Minibinder mutations against a bacterial CoA pyrophosphatase

Target, a bacterial CoA pyrophosphatase: MDWNKQIEIIRRALATPPPSLGELLVLRRLDGTPLRPFHPPPGVTPRASAALLLLFPQEDTLYIPLTVRSSRVTTHRGEVSLPGGGIDPTDNGAIGAALREAQEEIGIDAGQVTVLGQLTTFYIPPSNNYLTPIVGFYPVAFEPVHDPEEVESVFTVALPTLFDTATVQEEIWERNGTPMRVPFFALNGYKVWGATALLLSEFVARLRREGWR

Starting binder, 66 residues: MSDDEIFDEAMDLFREYKENGDEDFKDEIDELLSDNGKPKLEGLYELYKGNEKEFLEFLFIYIFFK

The site combined hydrophobic side chains with polar and charged ones. The binder's third helix lay against target Leu27, Leu35, Phe38 and Trp193, its first helix met target Arg175 and Asn176, and its C-terminal tail reached target Glu79 and Ala195. All structures and binding outcomes here came from computation, not experiment. Each round mutated the best design so far, called the parent, and was compared with it.

Round 1, L44F/K66R, left predicted binding about the same, and neither mutation was kept. In a binder loop, Phe44 added target Pro40 and Tyr123 to the Pro41 contact that leucine had made. At the C-terminus, Arg66 retained lysine's salt bridge to target Glu79 and backbone hydrogen bond to Ala195, but lost Pro126. Either positive side chain seemed able to serve the acidic partner.

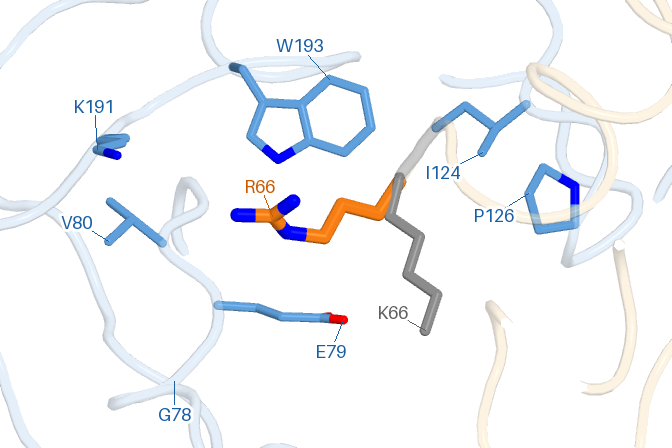
K66R near target Glu79 and Pro126, with the old side chain in gray, the new one in orange and target residues in blue. Each close-up shows one of several predicted models, with close polar atoms joined by dashes; the text counts only contacts that most of the models share.

With R15G/F65S in round 2, the modelled interface deteriorated sharply, and no reliable pose emerged. Binder Arg15, in the first helix, had hydrogen-bonded to target Asn176, while Phe65 in the tail had rested on target Pro37, Gly194, Ala195 and Leu198. Glycine can destabilize a helix and serine offers little hydrophobic surface, so either could have been responsible.

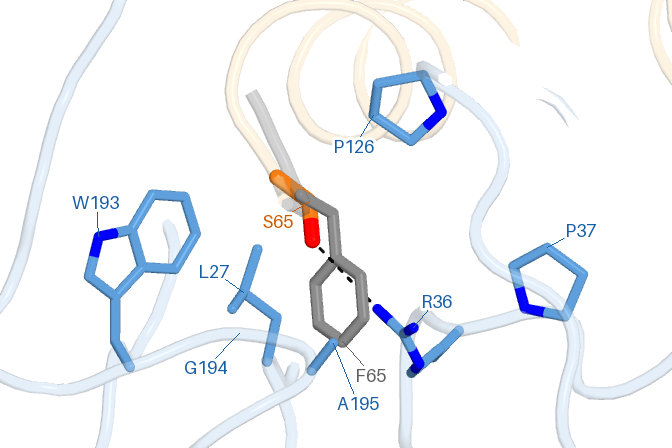
F65S near target Pro37, Gly194 and Ala195.

Round 3 tried D8E, which was predicted to impair binding. Asp8, in the binder's first helix, had hydrogen-bonded to target Asn176. Glutamate preserved the charge, so its extra length may have been the problem, but the variant's placement was too uncertain to tell.

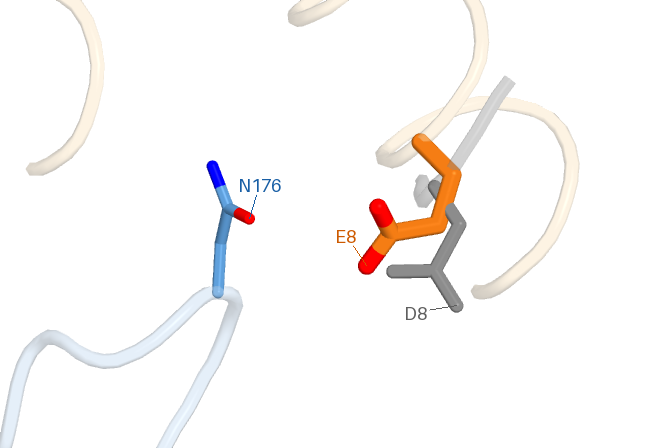
D8E beside target Asn176.

F7M, in round 4, made little difference to the modelled interaction and was not adopted. Binder Phe7 had lain against target Arg175, whereas methionine touched neighbouring Asn176. A flexible hydrophobic side chain could apparently stand in for the ring on this helix.

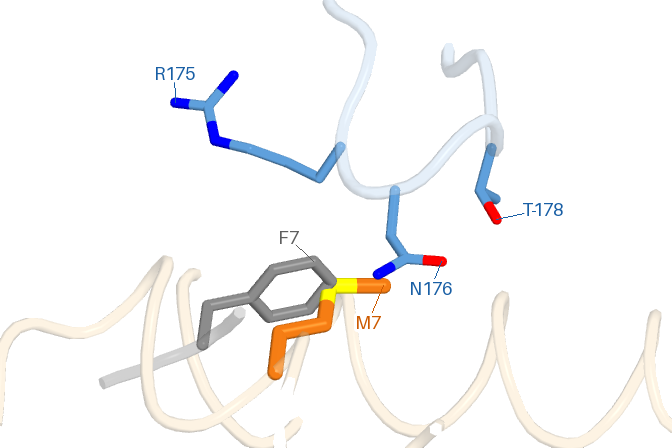
F7M with target Arg175, Asn176 and Thr178.

The L47W variant of round 5 was expected to be a weaker binder. Leu47, in a binder loop, had no consistent contact with the target, and the variant could not be placed reliably, so the contacts offered no explanation.

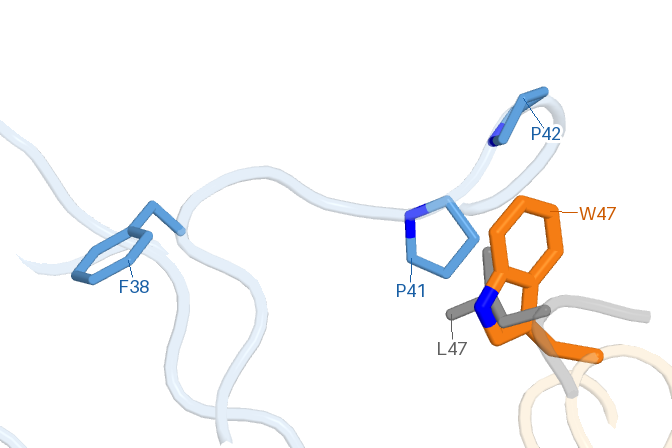
L47W near target Phe38, Pro41 and Pro42.

In round 6, F58S/F65K made the modelled interaction much weaker and left the pose unresolved. Phe58, in the binder's third helix, had met target Phe38, and binder Phe65 had covered the patch around target Ala195 and Leu198. Polar side chains probably suited these nonpolar surfaces poorly, though the two effects could not be separated.

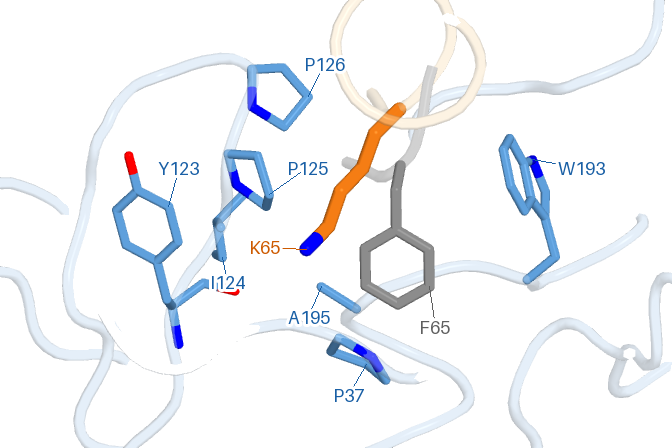
F65K laid onto the parent's pose, near target Pro37, Trp193 and Ala195.

F60D followed in round 7 and was predicted to impair binding severely. From the third helix, binder Phe60 had nestled among target Leu27, Arg175, Met180 and Trp193. The variant had no dependable pose. Most likely a short, charged aspartate could not fill this largely hydrophobic space, even with an arginine nearby.

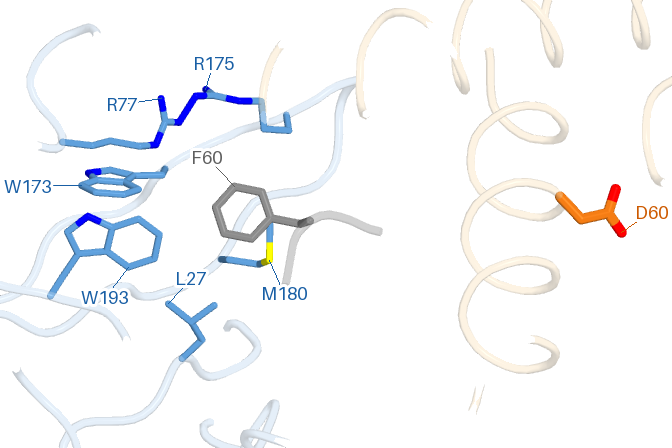
F60D laid onto the parent's pose, among target Leu27, Arg175, Met180 and Trp193.

Round 8 combined E57R/F64Y, and the modelled interface deteriorated badly, with no trustworthy pose. In the same helix, binder Glu57 had formed a salt bridge with target Arg29 and touched Leu35, while binder Phe64 had leaned on target Trp193. Setting arginine against arginine was a plausible cause, but tyrosine's added hydroxyl could also have contributed.

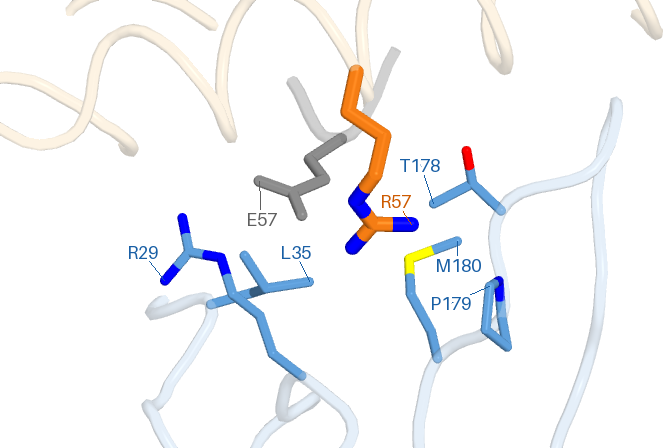
E57R laid onto the parent's pose, near target Arg29 and Leu35.

F7Y, in round 9, gave what was expected to be a much weaker binder. Binder Phe7 had contacted target Arg175, but no reliable placement was found with tyrosine. Since methionine had been tolerated, the position may have disfavored a polar hydroxyl on the tip of a rigid ring.

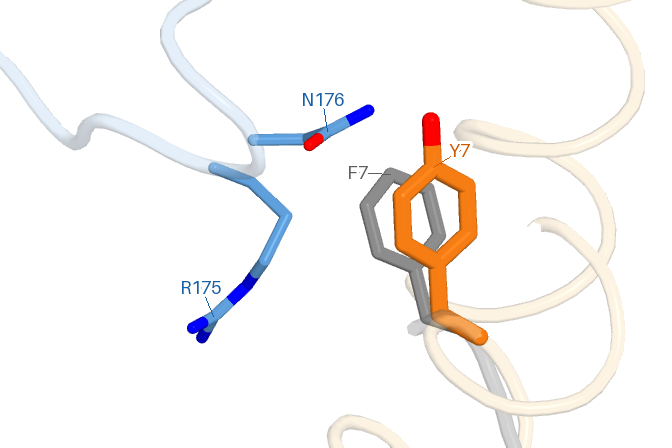
F7Y beside target Arg175 and Asn176.

The modelled interaction got weaker with D8T/Y62F in round 10. Binder Asp8 had hydrogen-bonded to target Asn176, and Tyr62, in the third helix, had rested on target Pro125. Threonine removed a charge and phenylalanine a hydroxyl, but the pose was uncertain and neither could be singled out.

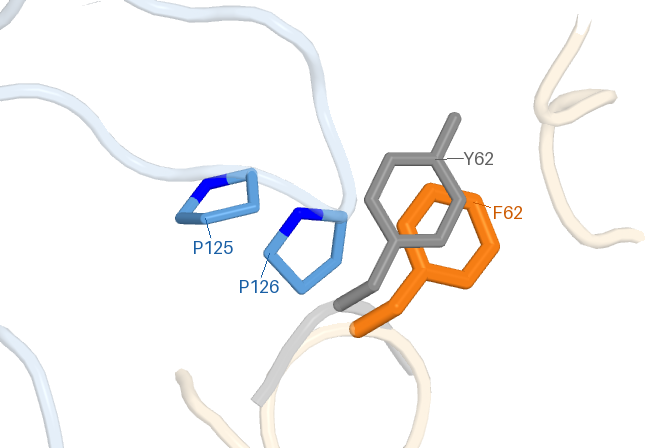
Y62F beside target Pro125 and Pro126.

Round 11 introduced F65W, which was predicted to improve binding greatly. Like phenylalanine, binder Trp65 touched target Gly194, Ala195 and Leu198, but it gave up Pro37 and reached Phe122, Ile124 and Trp193. The larger indole ring probably filled this hydrophobic pocket more completely. Binder Phe60 also gained target Trp173. The hydrogen bonds from binder Asp8 and Arg15 to target Asn176 disappeared, suggesting that they were dispensable. This variant became the parent.

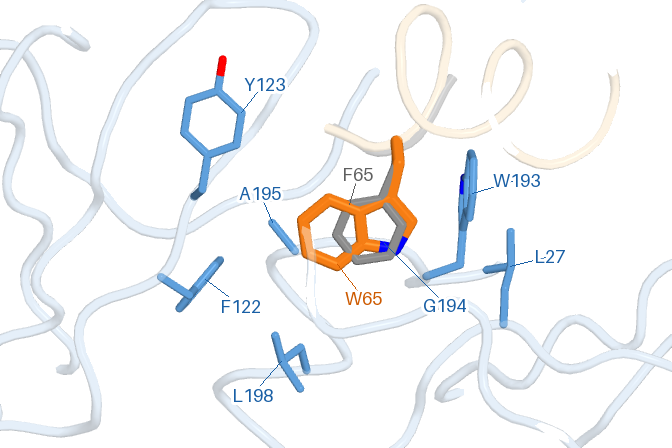
F65W among target Phe122, Trp193, Ala195 and Leu198.

L44Y/Y62F, in round 12, left the modelled interface about as good as the parent's and was set aside. Binder Tyr44 kept leucine's contact with target Pro41, added Pro37 and Pro40, and hydrogen-bonded to the backbone of His39. Binder Phe62 stayed on target Pro125 but lost the Pro41 contact that Tyr62 had in this parent. Binder Phe58 and Phe64 lost target Phe38 and Arg175, respectively, so gains and losses may have cancelled.

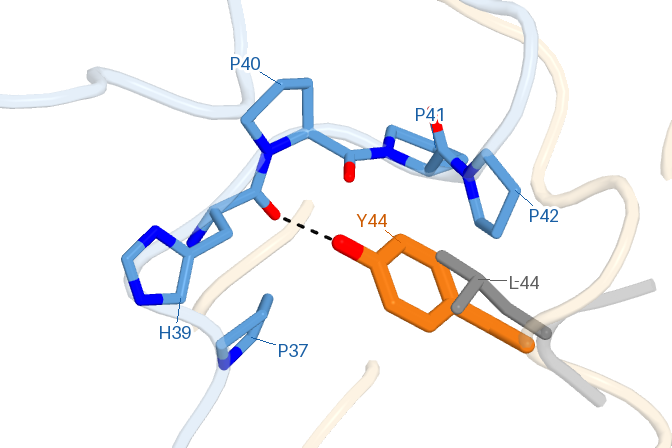
L44Y near target Pro37, His39, Pro40 and Pro41.

Round 13 tested P39N, and the modelled interaction got weaker. In a binder loop, Pro39 had lain against target Asn128. Asparagine kept that contact and added a hydrogen bond to it, while binder Arg15 regained its bond to target Asn176. These contacts did not explain the decline. Proline's rigidity may have helped shape the loop.

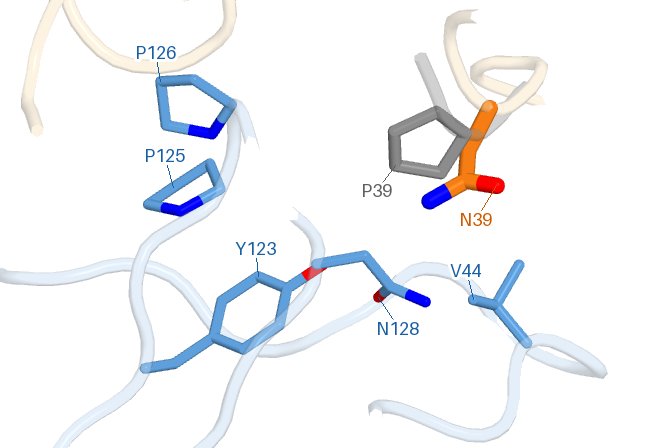
P39N near target Pro126 and Asn128.

G37A/Y62D, in round 14, was predicted to impair binding heavily, and the variant had no credible pose. Gly37, in a binder loop, had only grazed target Pro126, while binder Tyr62 had contacted target Pro41 and Pro125. Aspartate may have been a poor partner for those nonpolar rings, or alanine may have strained a backbone shape that needed glycine.

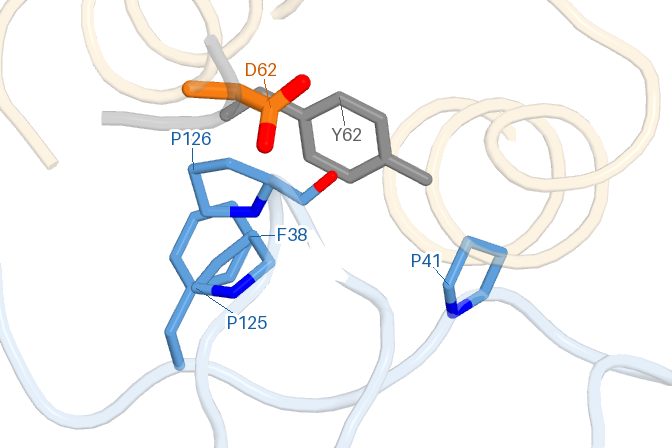
Y62D laid onto the parent's pose, near target Pro41 and Pro125.

With W65Q in round 15, the modelled interface deteriorated greatly. Binder Gln65 still touched target Trp193, met Leu27 and hydrogen-bonded to Arg36, but it lost tryptophan's contacts with Phe122, Ile124, Gly194, Ala195 and Leu198. A hydrogen bond apparently could not make up for vacating the pocket. This isolated change agreed with the paired serine and lysine results in pointing to a large hydrophobic residue here.

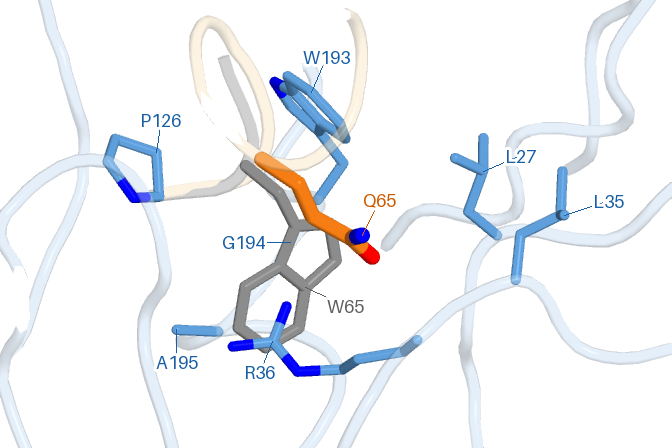
W65Q near target Leu27, Arg36 and Trp193.

Round 16 brought E42I/L44E, which was expected to be a stronger binder and became the parent. In the binder's loop, Glu42 had just brushed target Pro42 and Ile42 made no consistent contact, while Glu44 touched target Pro41 as leucine had. Binder Pro39 gained target Pro126 and Ser127, and binder Leu41 gained target Pro41. Binder Tyr62 lost both its prolines, and Phe64 lost target Arg175. The mutated side chains' contacts did not account for the gain. The loop may have settled differently, and neither mutation could be credited alone.

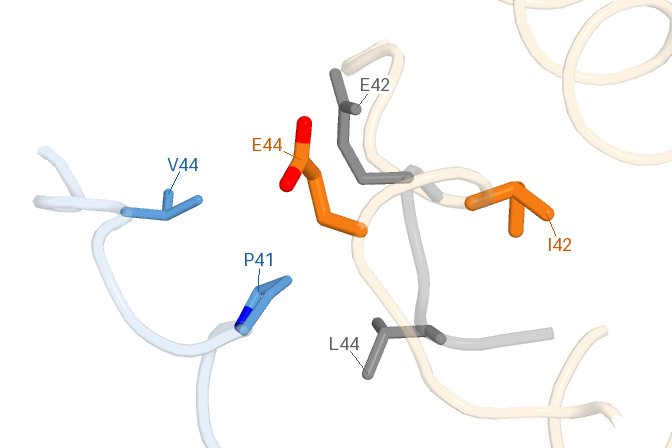
L44E and E42I near target Pro41 and Val44, with the old binder laid onto the new pose.

The best design overall carried E42I/L44E/F65W. It was expected to be a much stronger binder than the starting design, and its interface was modelled with confidence.

Final binder: MSDDEIFDEAMDLFREYKENGDEDFKDEIDELLSDNGKPKLIGEYELYKGNEKEFLEFLFIYIFWK

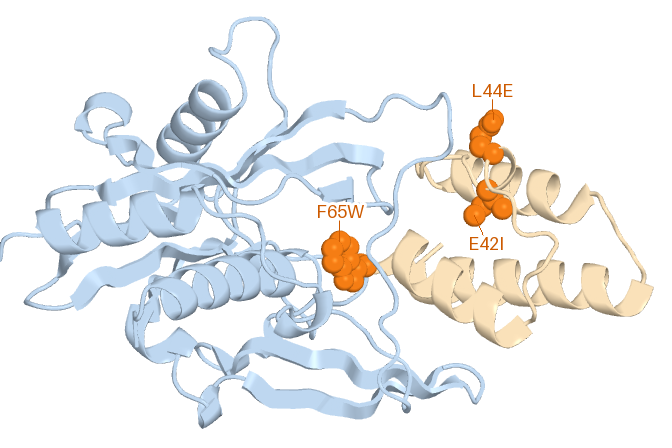
The whole final complex, with the target in pale blue, the binder in pale orange and side chains that differ from the start as orange spheres.

Above all, the predictions favored large aromatic side chains at two binder positions: Trp65 in the pocket lined by target Phe122, Ile124, Trp193 and Leu198, and Phe60 against target Leu27, Trp173, Met180 and Trp193. Glutamine at 65 or aspartate at 60 was very costly. Binder Phe58 and Ile61 extended the hydrophobic face over target Phe38. Around this core, the best model placed acidic binder residues opposite arginines, with Glu57 at target Arg29 and Asp4 and Asp8 at target Arg175, while Lys66 lay near target Glu79.

On the binder's periphery, the predictions favored phenylalanine or methionine over tyrosine at 7, aspartate over glutamate at 8, proline over asparagine at 39, leucine over tryptophan at 47, and Ile42 together with Glu44. They argued against trading hydrophobic packing for polar side chains in the core, and against assuming that an extra hydrogen bond would improve a design.